Our target is an archaeal dinitrogenase iron-molybdenum cofactor biosynthesis domain-containing protein.

Target sequence: MTNKVGIPVNGSNVSGPGEGTEIHIFEVENTKYKLVESYENPAIKATSTRGIHMLKSVLSKNVNAIIVSEIGAPGVNFLKNKIKIYYANNMNENEAMEFYINSKLEEITVATHESPHHDGNTHKL

Starting nanobody, numbered sequentially along the chain: QVQLVESGGGLVQAGGSLRLSCAASGRTFGIAAMGWFRQAPGKEREFVAVVSWAGLFTDYAHSVKGRFTISRDNAKNTVYLQMNSLKPEDTAVYYCAVALYYVSRDYFDYWGQGTQVTVSS

The two are predicted to dock like this:
Amino acid sequence: MTNKVGIPVNGSNVSGPGEGTEIHIFEVENTKYKLVESYENPAIKATSTRGIHMLKSVLSKNVNAIIVSEIGAPGVNFLKNKIKIYYANNMNENEAMEFYINSKLEEITVATHESPHHDGNTHKL
Amino acid sequence: QVQLVESGGGLVQAGGSLRLSCAASGRTFGIAAMGWFRQAPGKEREFVAVVSWAGLFTDYAHSVKGRFTISRDNAKNTVYLQMNSLKPEDTAVYYCAVALYYVSRDYFDYWGQGTQVTVSS
């Protein structure tokens, strides 16, 4: 069974939905993958809700999942019950795809950004 | 668009070792897989080994398993083939290959010119 994964990228590095210059769509079959589409991230042209524009574009490609380096609560809520979200911290897209195929990426169900709350110098871990 | 330069070939006695190298230059982003193939005179080119960018997919031809080791250095866009316990039947031209955004043992986009390996008895 093949599936498709969307990744926003800057160059070859995984990015957040609103920050990537391109979107890469990979097709996966067992332990293999290949790039089947690359297109300009529509978020580049958006003046507001940039990440949502990206997410709408990737859903139109019938992907089963996305891989991102970050995603905010609006994005997580937008994708809820539609497709799975995986987290790739500081990864090249080829590394991210290998980790995805081997079930080594963390699935996201809440936003990846929890701003540290600094009451003075307290740092949340 | 991707240029591949093999090195490290030569003449070696049976039972000996060689280490092949292949450096990729030009358009080097998106190199998902690097591999080695070989072609002996009068024979079809055959698969030897492949390694993915992170190494999570690594595969070998049955005939070289246990004797050859593939590895890559992503900072240098270079793939290596350590060949141990060499036999006369390993004599061939060895070709480096890369695939952009593909991870398989069957399909590669760019190929090197090859380096001769000769194993004398």

Every structure here is modeled, and every statement about binding is a prediction from those models, not a measurement.

We begin with Y102H, in the nanobody's CDR3, where Tyr102 only grazes the target's Tyr33. Predicted affinity increases. The smaller histidine settles against the target's Lys34, perhaps fitting better beside that strand. Elsewhere, binder Ala32 meets target Asn94, and binder Tyr101 gains contact with His24 but loses a hydrogen bond to Glu93. This mutant becomes our reference, the best design so far.

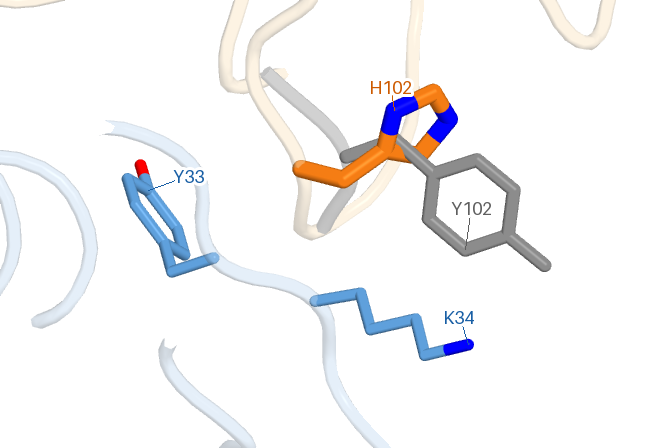
Y102H beside target Tyr33 and Lys34, with the old side chain gray, the new one orange and target residues blue. Throughout, dashed lines are the polar contacts of just the one model drawn; the discussion ignores those that don't recur across predictions.

Now to CDR2, with L56I. Leu56 lies against the target's Glu98, Phe99 and Lys104, and its backbone hydrogen-bonds to Glu98. The mutant comes out behind in the prediction. Isoleucine keeps the packing and adds target Asn102, but the hydrogen bond disappears, which may be the cost. We keep leucine.

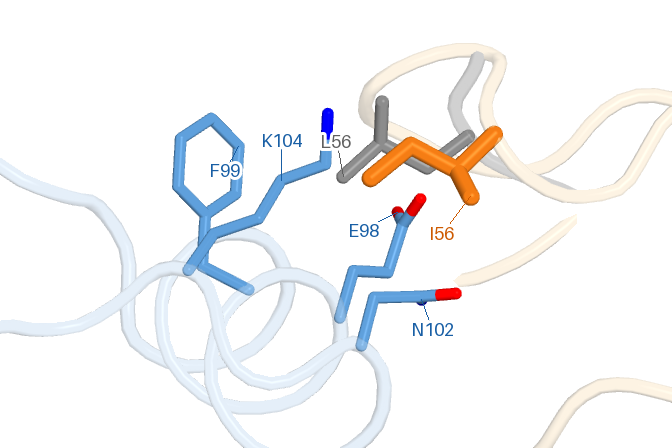
L56I with target Glu98, Phe99, Asn102 and Lys104.

Next we pair L56K with Y101G. Besides that same leucine, this replaces a CDR3 tyrosine that nestles among the target's His24, Phe26, Leu35 and Glu93, bonded backbone to backbone with Leu35. By the model, this mutant is far less likely to bind, and no reliable pose emerges. Stripping hydrophobic contact from two sites probably hurts, though we cannot divide the blame.

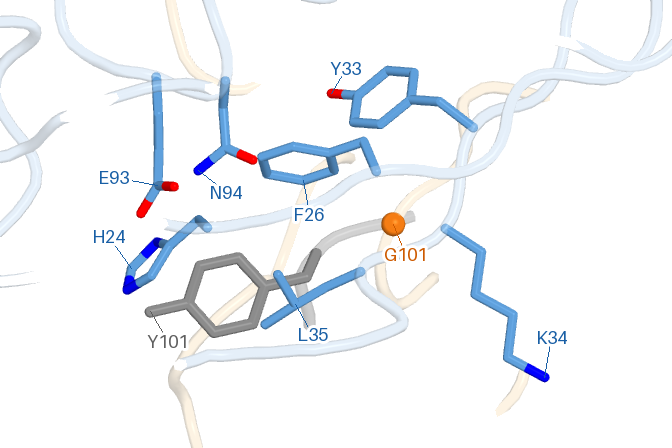
Y101G with target His24, Phe26, Leu35 and Glu93.

Consider W53R with A54H. In CDR2, Trp53 rests on the target's Asn92 and Glu95, and both binder positions offer backbone hydrogen bonds to Glu98. Predicted affinity decreases sharply. The model cannot place the nanobody with confidence, so we have no new contacts to read. The pair may disturb the loop around Glu98.

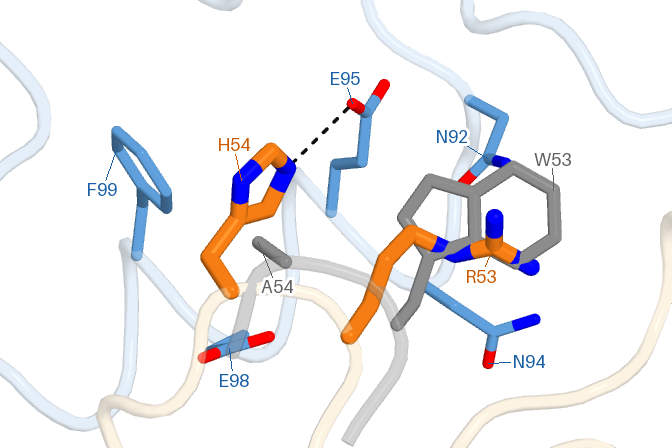
W53R and A54H with target Asn92, Glu95 and Glu98.

In CDR1, we combine F29Y and G30F. Phe29 leans on the target's Gly11 and Ser12, while Gly30 just brushes Asn94. The combination is computed to be strongly unfavorable. Again the pose is uncertain; two adjacent rings might crowd this loop, but neither mutation is tested alone.

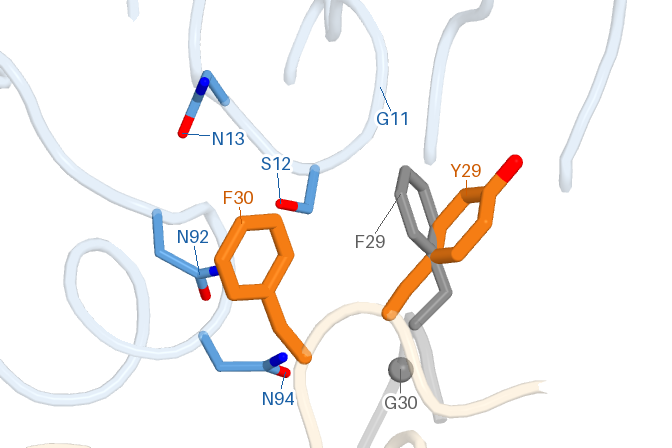
F29Y and G30F, laid onto the reference pose, near target Gly11, Ser12 and Asn94.

Back in CDR3, V103N replaces a valine whose only partner is the target's Tyr33. This mutant outperforms the reference in silico. Asparagine hydrogen-bonds to the backbone of target Thr31 and Tyr33, lies against Lys32 and Tyr33, and pairs its own backbone with Tyr33. Binder Ala54 also gains packing on Glu98. An exposed strand edge offers polar backbone groups, which an amide can likely satisfy as valine cannot. We carry V103N forward.

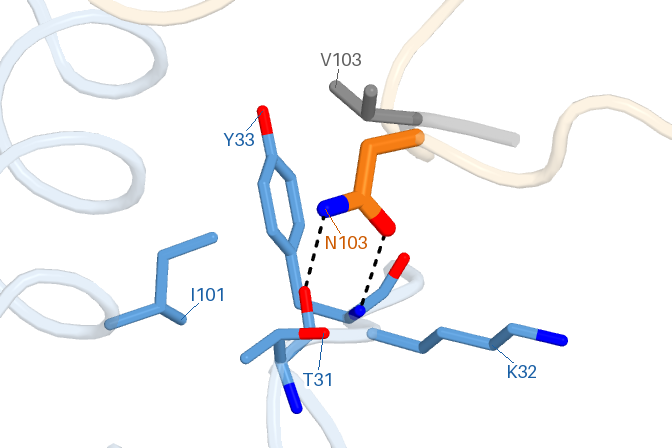
V103N with target Thr31, Lys32 and Tyr33.

On that background come F29S and A54K. Phe29 still contacts target Gly11 and Ser12; Ala54 sits against Glu95, Glu98 and Phe99 on the target's helix. The pair comes out behind in the prediction. Ser29 trades its predecessor's packing for a backbone hydrogen bond to Asn94. Lys54 forms a salt bridge with Glu95 and keeps the backbone bond to Glu98, but stops packing on it. So a new salt bridge does not guarantee a gain, and the reference stands.

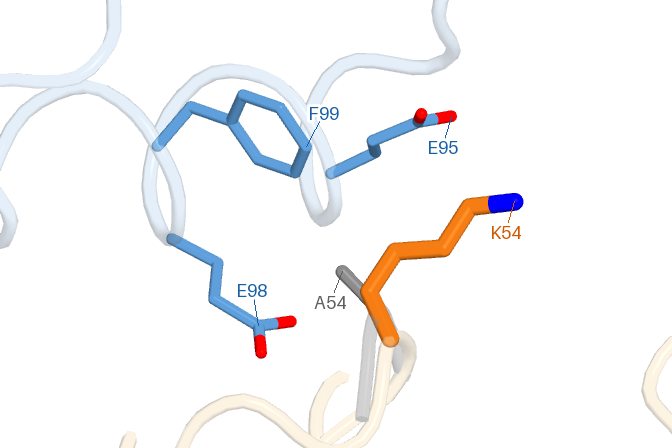
A54K with target Glu95, Glu98 and Phe99.

Take I31A together with L56P. The backbone of CDR1's Ile31 bonds to target Asn94, and Leu56 holds its Glu98 bond while touching Glu98, Phe99, Asn102 and Lys104. Predicted affinity decreases steeply. Ala31 keeps its bond, but Pro56 makes no lasting contact. Binder Ser52 and Ala54 also lose their bonds to Glu98, and Trp53 leaves Glu95. Proline, which lacks a backbone NH and constrains the loop, is the likelier culprit, though it is not isolated.

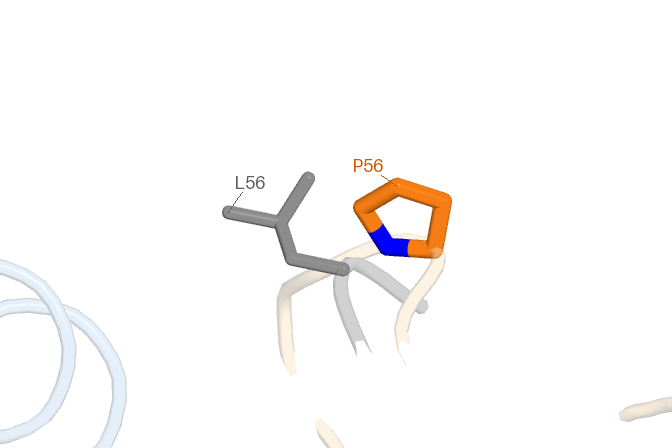
L56P, with the old binder laid onto the new pose and no target residue near enough to draw.

What about H102Y, which restores the original tyrosine in place of the histidine on target Lys34? The model finds it much less likely to bind, and offers no dependable pose. That agrees with the earlier preference for histidine, but the contacts do not explain so large a drop.

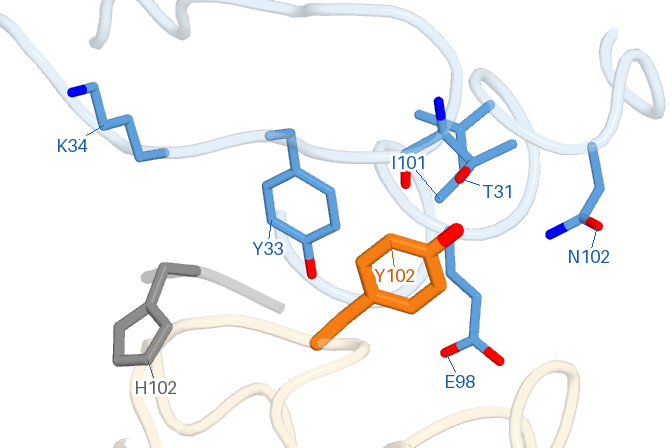
H102Y, laid onto the reference pose, near target Tyr33 and Lys34.

G30Y puts a ring where CDR1's glycine hardly reaches target Asn94. It underperforms in silico. Tyr30 does contact the target's Ser12, and its backbone bonds to Asn94, so the contacts alone do not account for the loss. Perhaps the loop benefits from glycine's flexibility.

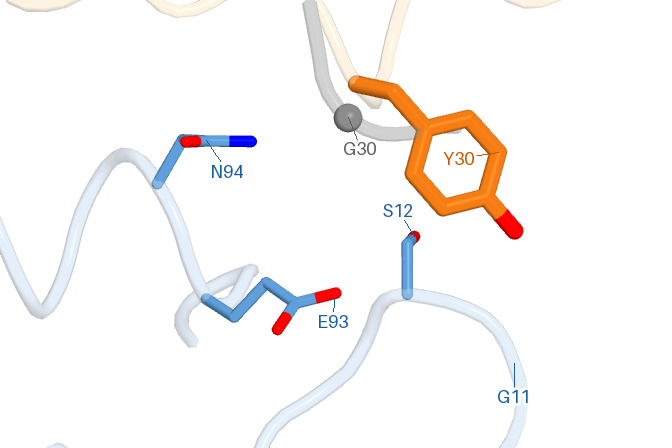
G30Y with target Ser12 and Asn94.

Now G30N joins Y101F, changing that glycine and the tyrosine among target His24, Phe26, Leu35 and Glu93. This pairing is computed to be unfavorable. Asn30 only skims the target's Ser12, Glu93 and Asn94, while binder Phe29 gains backbone bonds to Asn92 and Asn94. Phe101 retains the tyrosine's contacts except Glu93. Losing either the hydroxyl or the glycine could be responsible.

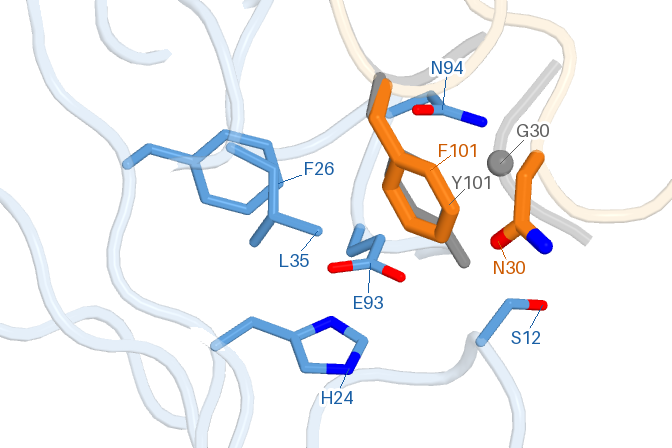
Y101F and G30N with target Ser12, His24, Phe26, Leu35, Glu93 and Asn94.

S52R replaces a small CDR2 serine that hydrogen-bonds to target Glu98. Predicted affinity decreases dramatically, and the model settles on no trustworthy pose. Arginine may look like a natural partner for glutamate, but it is probably too long for this close approach.

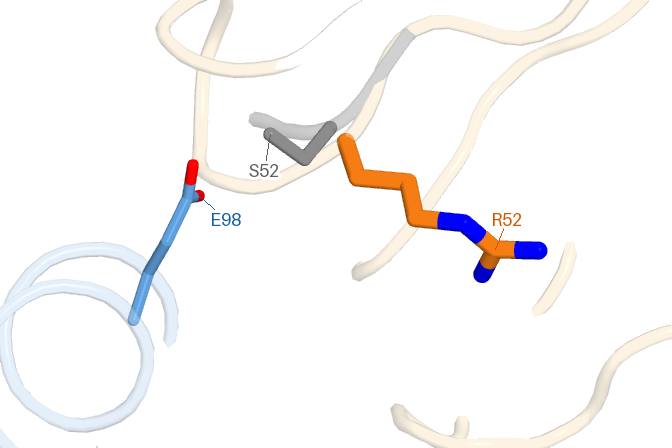
S52R, laid onto the reference pose, with target Glu98.

With Y101V, we change only the tyrosine that spans target His24, Phe26, Leu35 and Glu93. The mutant falls far behind in the prediction. Valine keeps the backbone bond and packing with Leu35 but reaches none of the other three. Binder Leu100 gains a backbone bond to Asn94, while Ala54 loses packing on Glu98. The site appears to need a large ring to fill it.

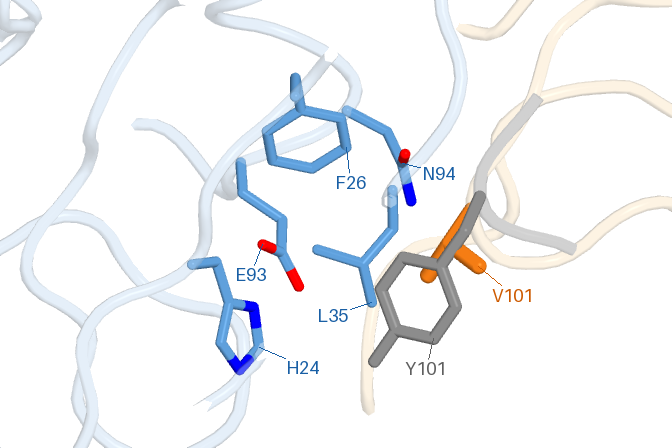
Y101V with target His24, Phe26, Leu35 and Glu93.

Here is F29S with W53R. Phe29 rests on target Gly11 and Ser12, and Trp53 on Asn92, Asn94 and Glu95. By the model, this mutant is more likely to bind. Ser29 hydrogen-bonds to Ser12, and its backbone bonds to both Ser12 and Asn92. Arg53 lies along Asn92 and Glu95 and makes a backbone bond to Glu98. Polar side chains plausibly suit this polar, acidic surface, although arginine shows no salt bridge. Each mutation lost earlier alongside a change at position 54, which casts suspicion on those partners, but neither earns sole credit here. Both enter the reference.

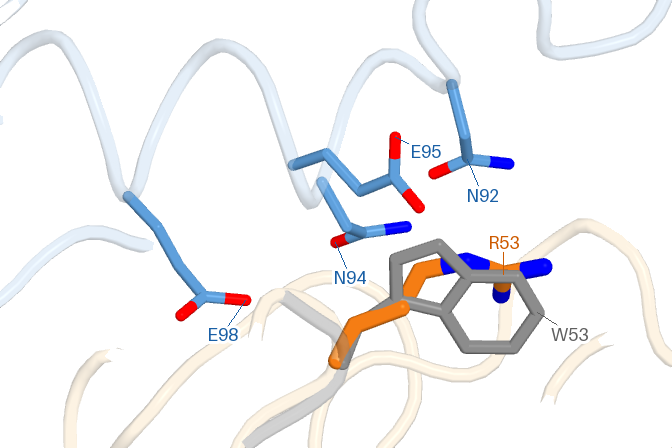
W53R with target Asn92, Asn94, Glu95 and Glu98.

N103I replaces the asparagine that bonds to the backbone of target Thr31 and Tyr33. The change is computed to be unfavorable. Isoleucine touches the target's Tyr33 and Glu98 but makes none of those hydrogen bonds. As with valine, a hydrocarbon seems a poorer match for the strand edge, so asparagine stays.

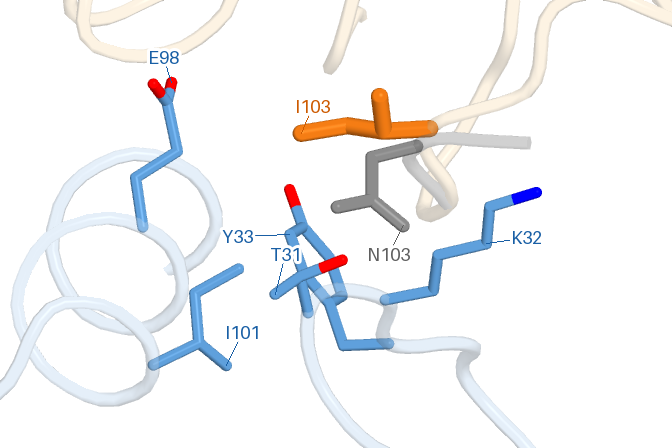
N103I with target Thr31, Lys32, Tyr33 and Glu98.

We return to L56I in the current reference, where Leu56 contacts target Glu98, Phe99, Asn102 and Lys104. Predicted affinity is essentially unchanged. Isoleucine keeps only Phe99; binder Tyr101 regains target His24, and binder Arg105 approaches the like-charged Lys32. This time leucine has no backbone bond to lose, which may explain the milder result. The reference stays.

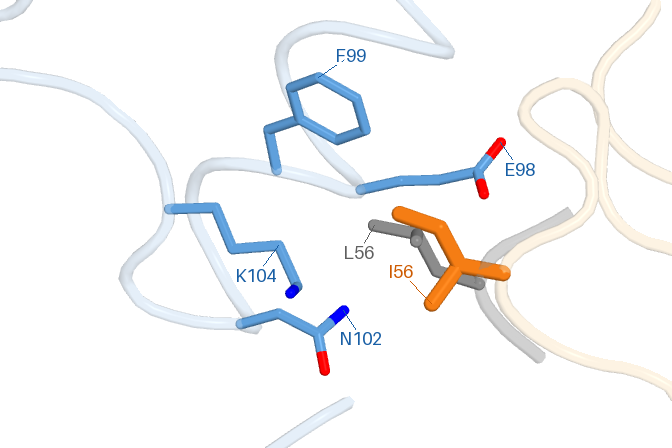
L56I with target Glu98, Phe99, Asn102 and Lys104.

The best design overall therefore carries F29S, W53R, Y102H and V103N. It comes out far ahead of the starting nanobody in the prediction, with a confidently modeled interface.

Final sequence: QVQLVESGGGLVQAGGSLRLSCAASGRTSGIAAMGWFRQAPGKEREFVAVVSRAGLFTDYAHSVKGRFTISRDNAKNTVYLQMNSLKPEDTAVYYCAVALYHNSRDYFDYWGQGTQVTVSS

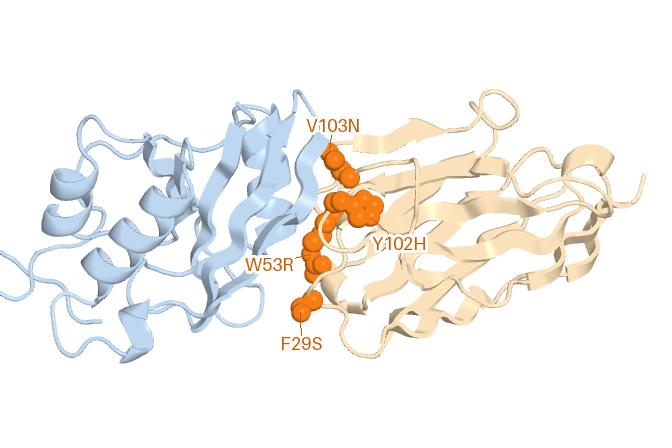
The final complex, with the target pale blue, the nanobody pale orange and side chains that differ from the start as orange spheres.

So what does this target want? Along its strands, the predictions favor a large aromatic at binder position 101, with tyrosine covering Phe26, Leu35 and Glu93. They favor histidine at 102 against Lys34, and asparagine at 103 to bond with the backbone of Thr31 and Tyr33.

At the target's helix, they favor a CDR2 that surrounds Glu98 with hydrogen bonds: a small serine at 52, alanine at 54, and leucine at 56 against Phe99, with isoleucine at best its equal. Arginine at 53 is favored together with serine at 29, which reaches the target's Ser12 and Asn92, and glycine remains preferred at 30.

They argue against arginine at 52, a small residue at 101, tyrosine at 30 or 102, and hydrophobic side chains at 103. Bulk at 54 and proline or lysine at 56 also look risky, though we have seen those only in pairs.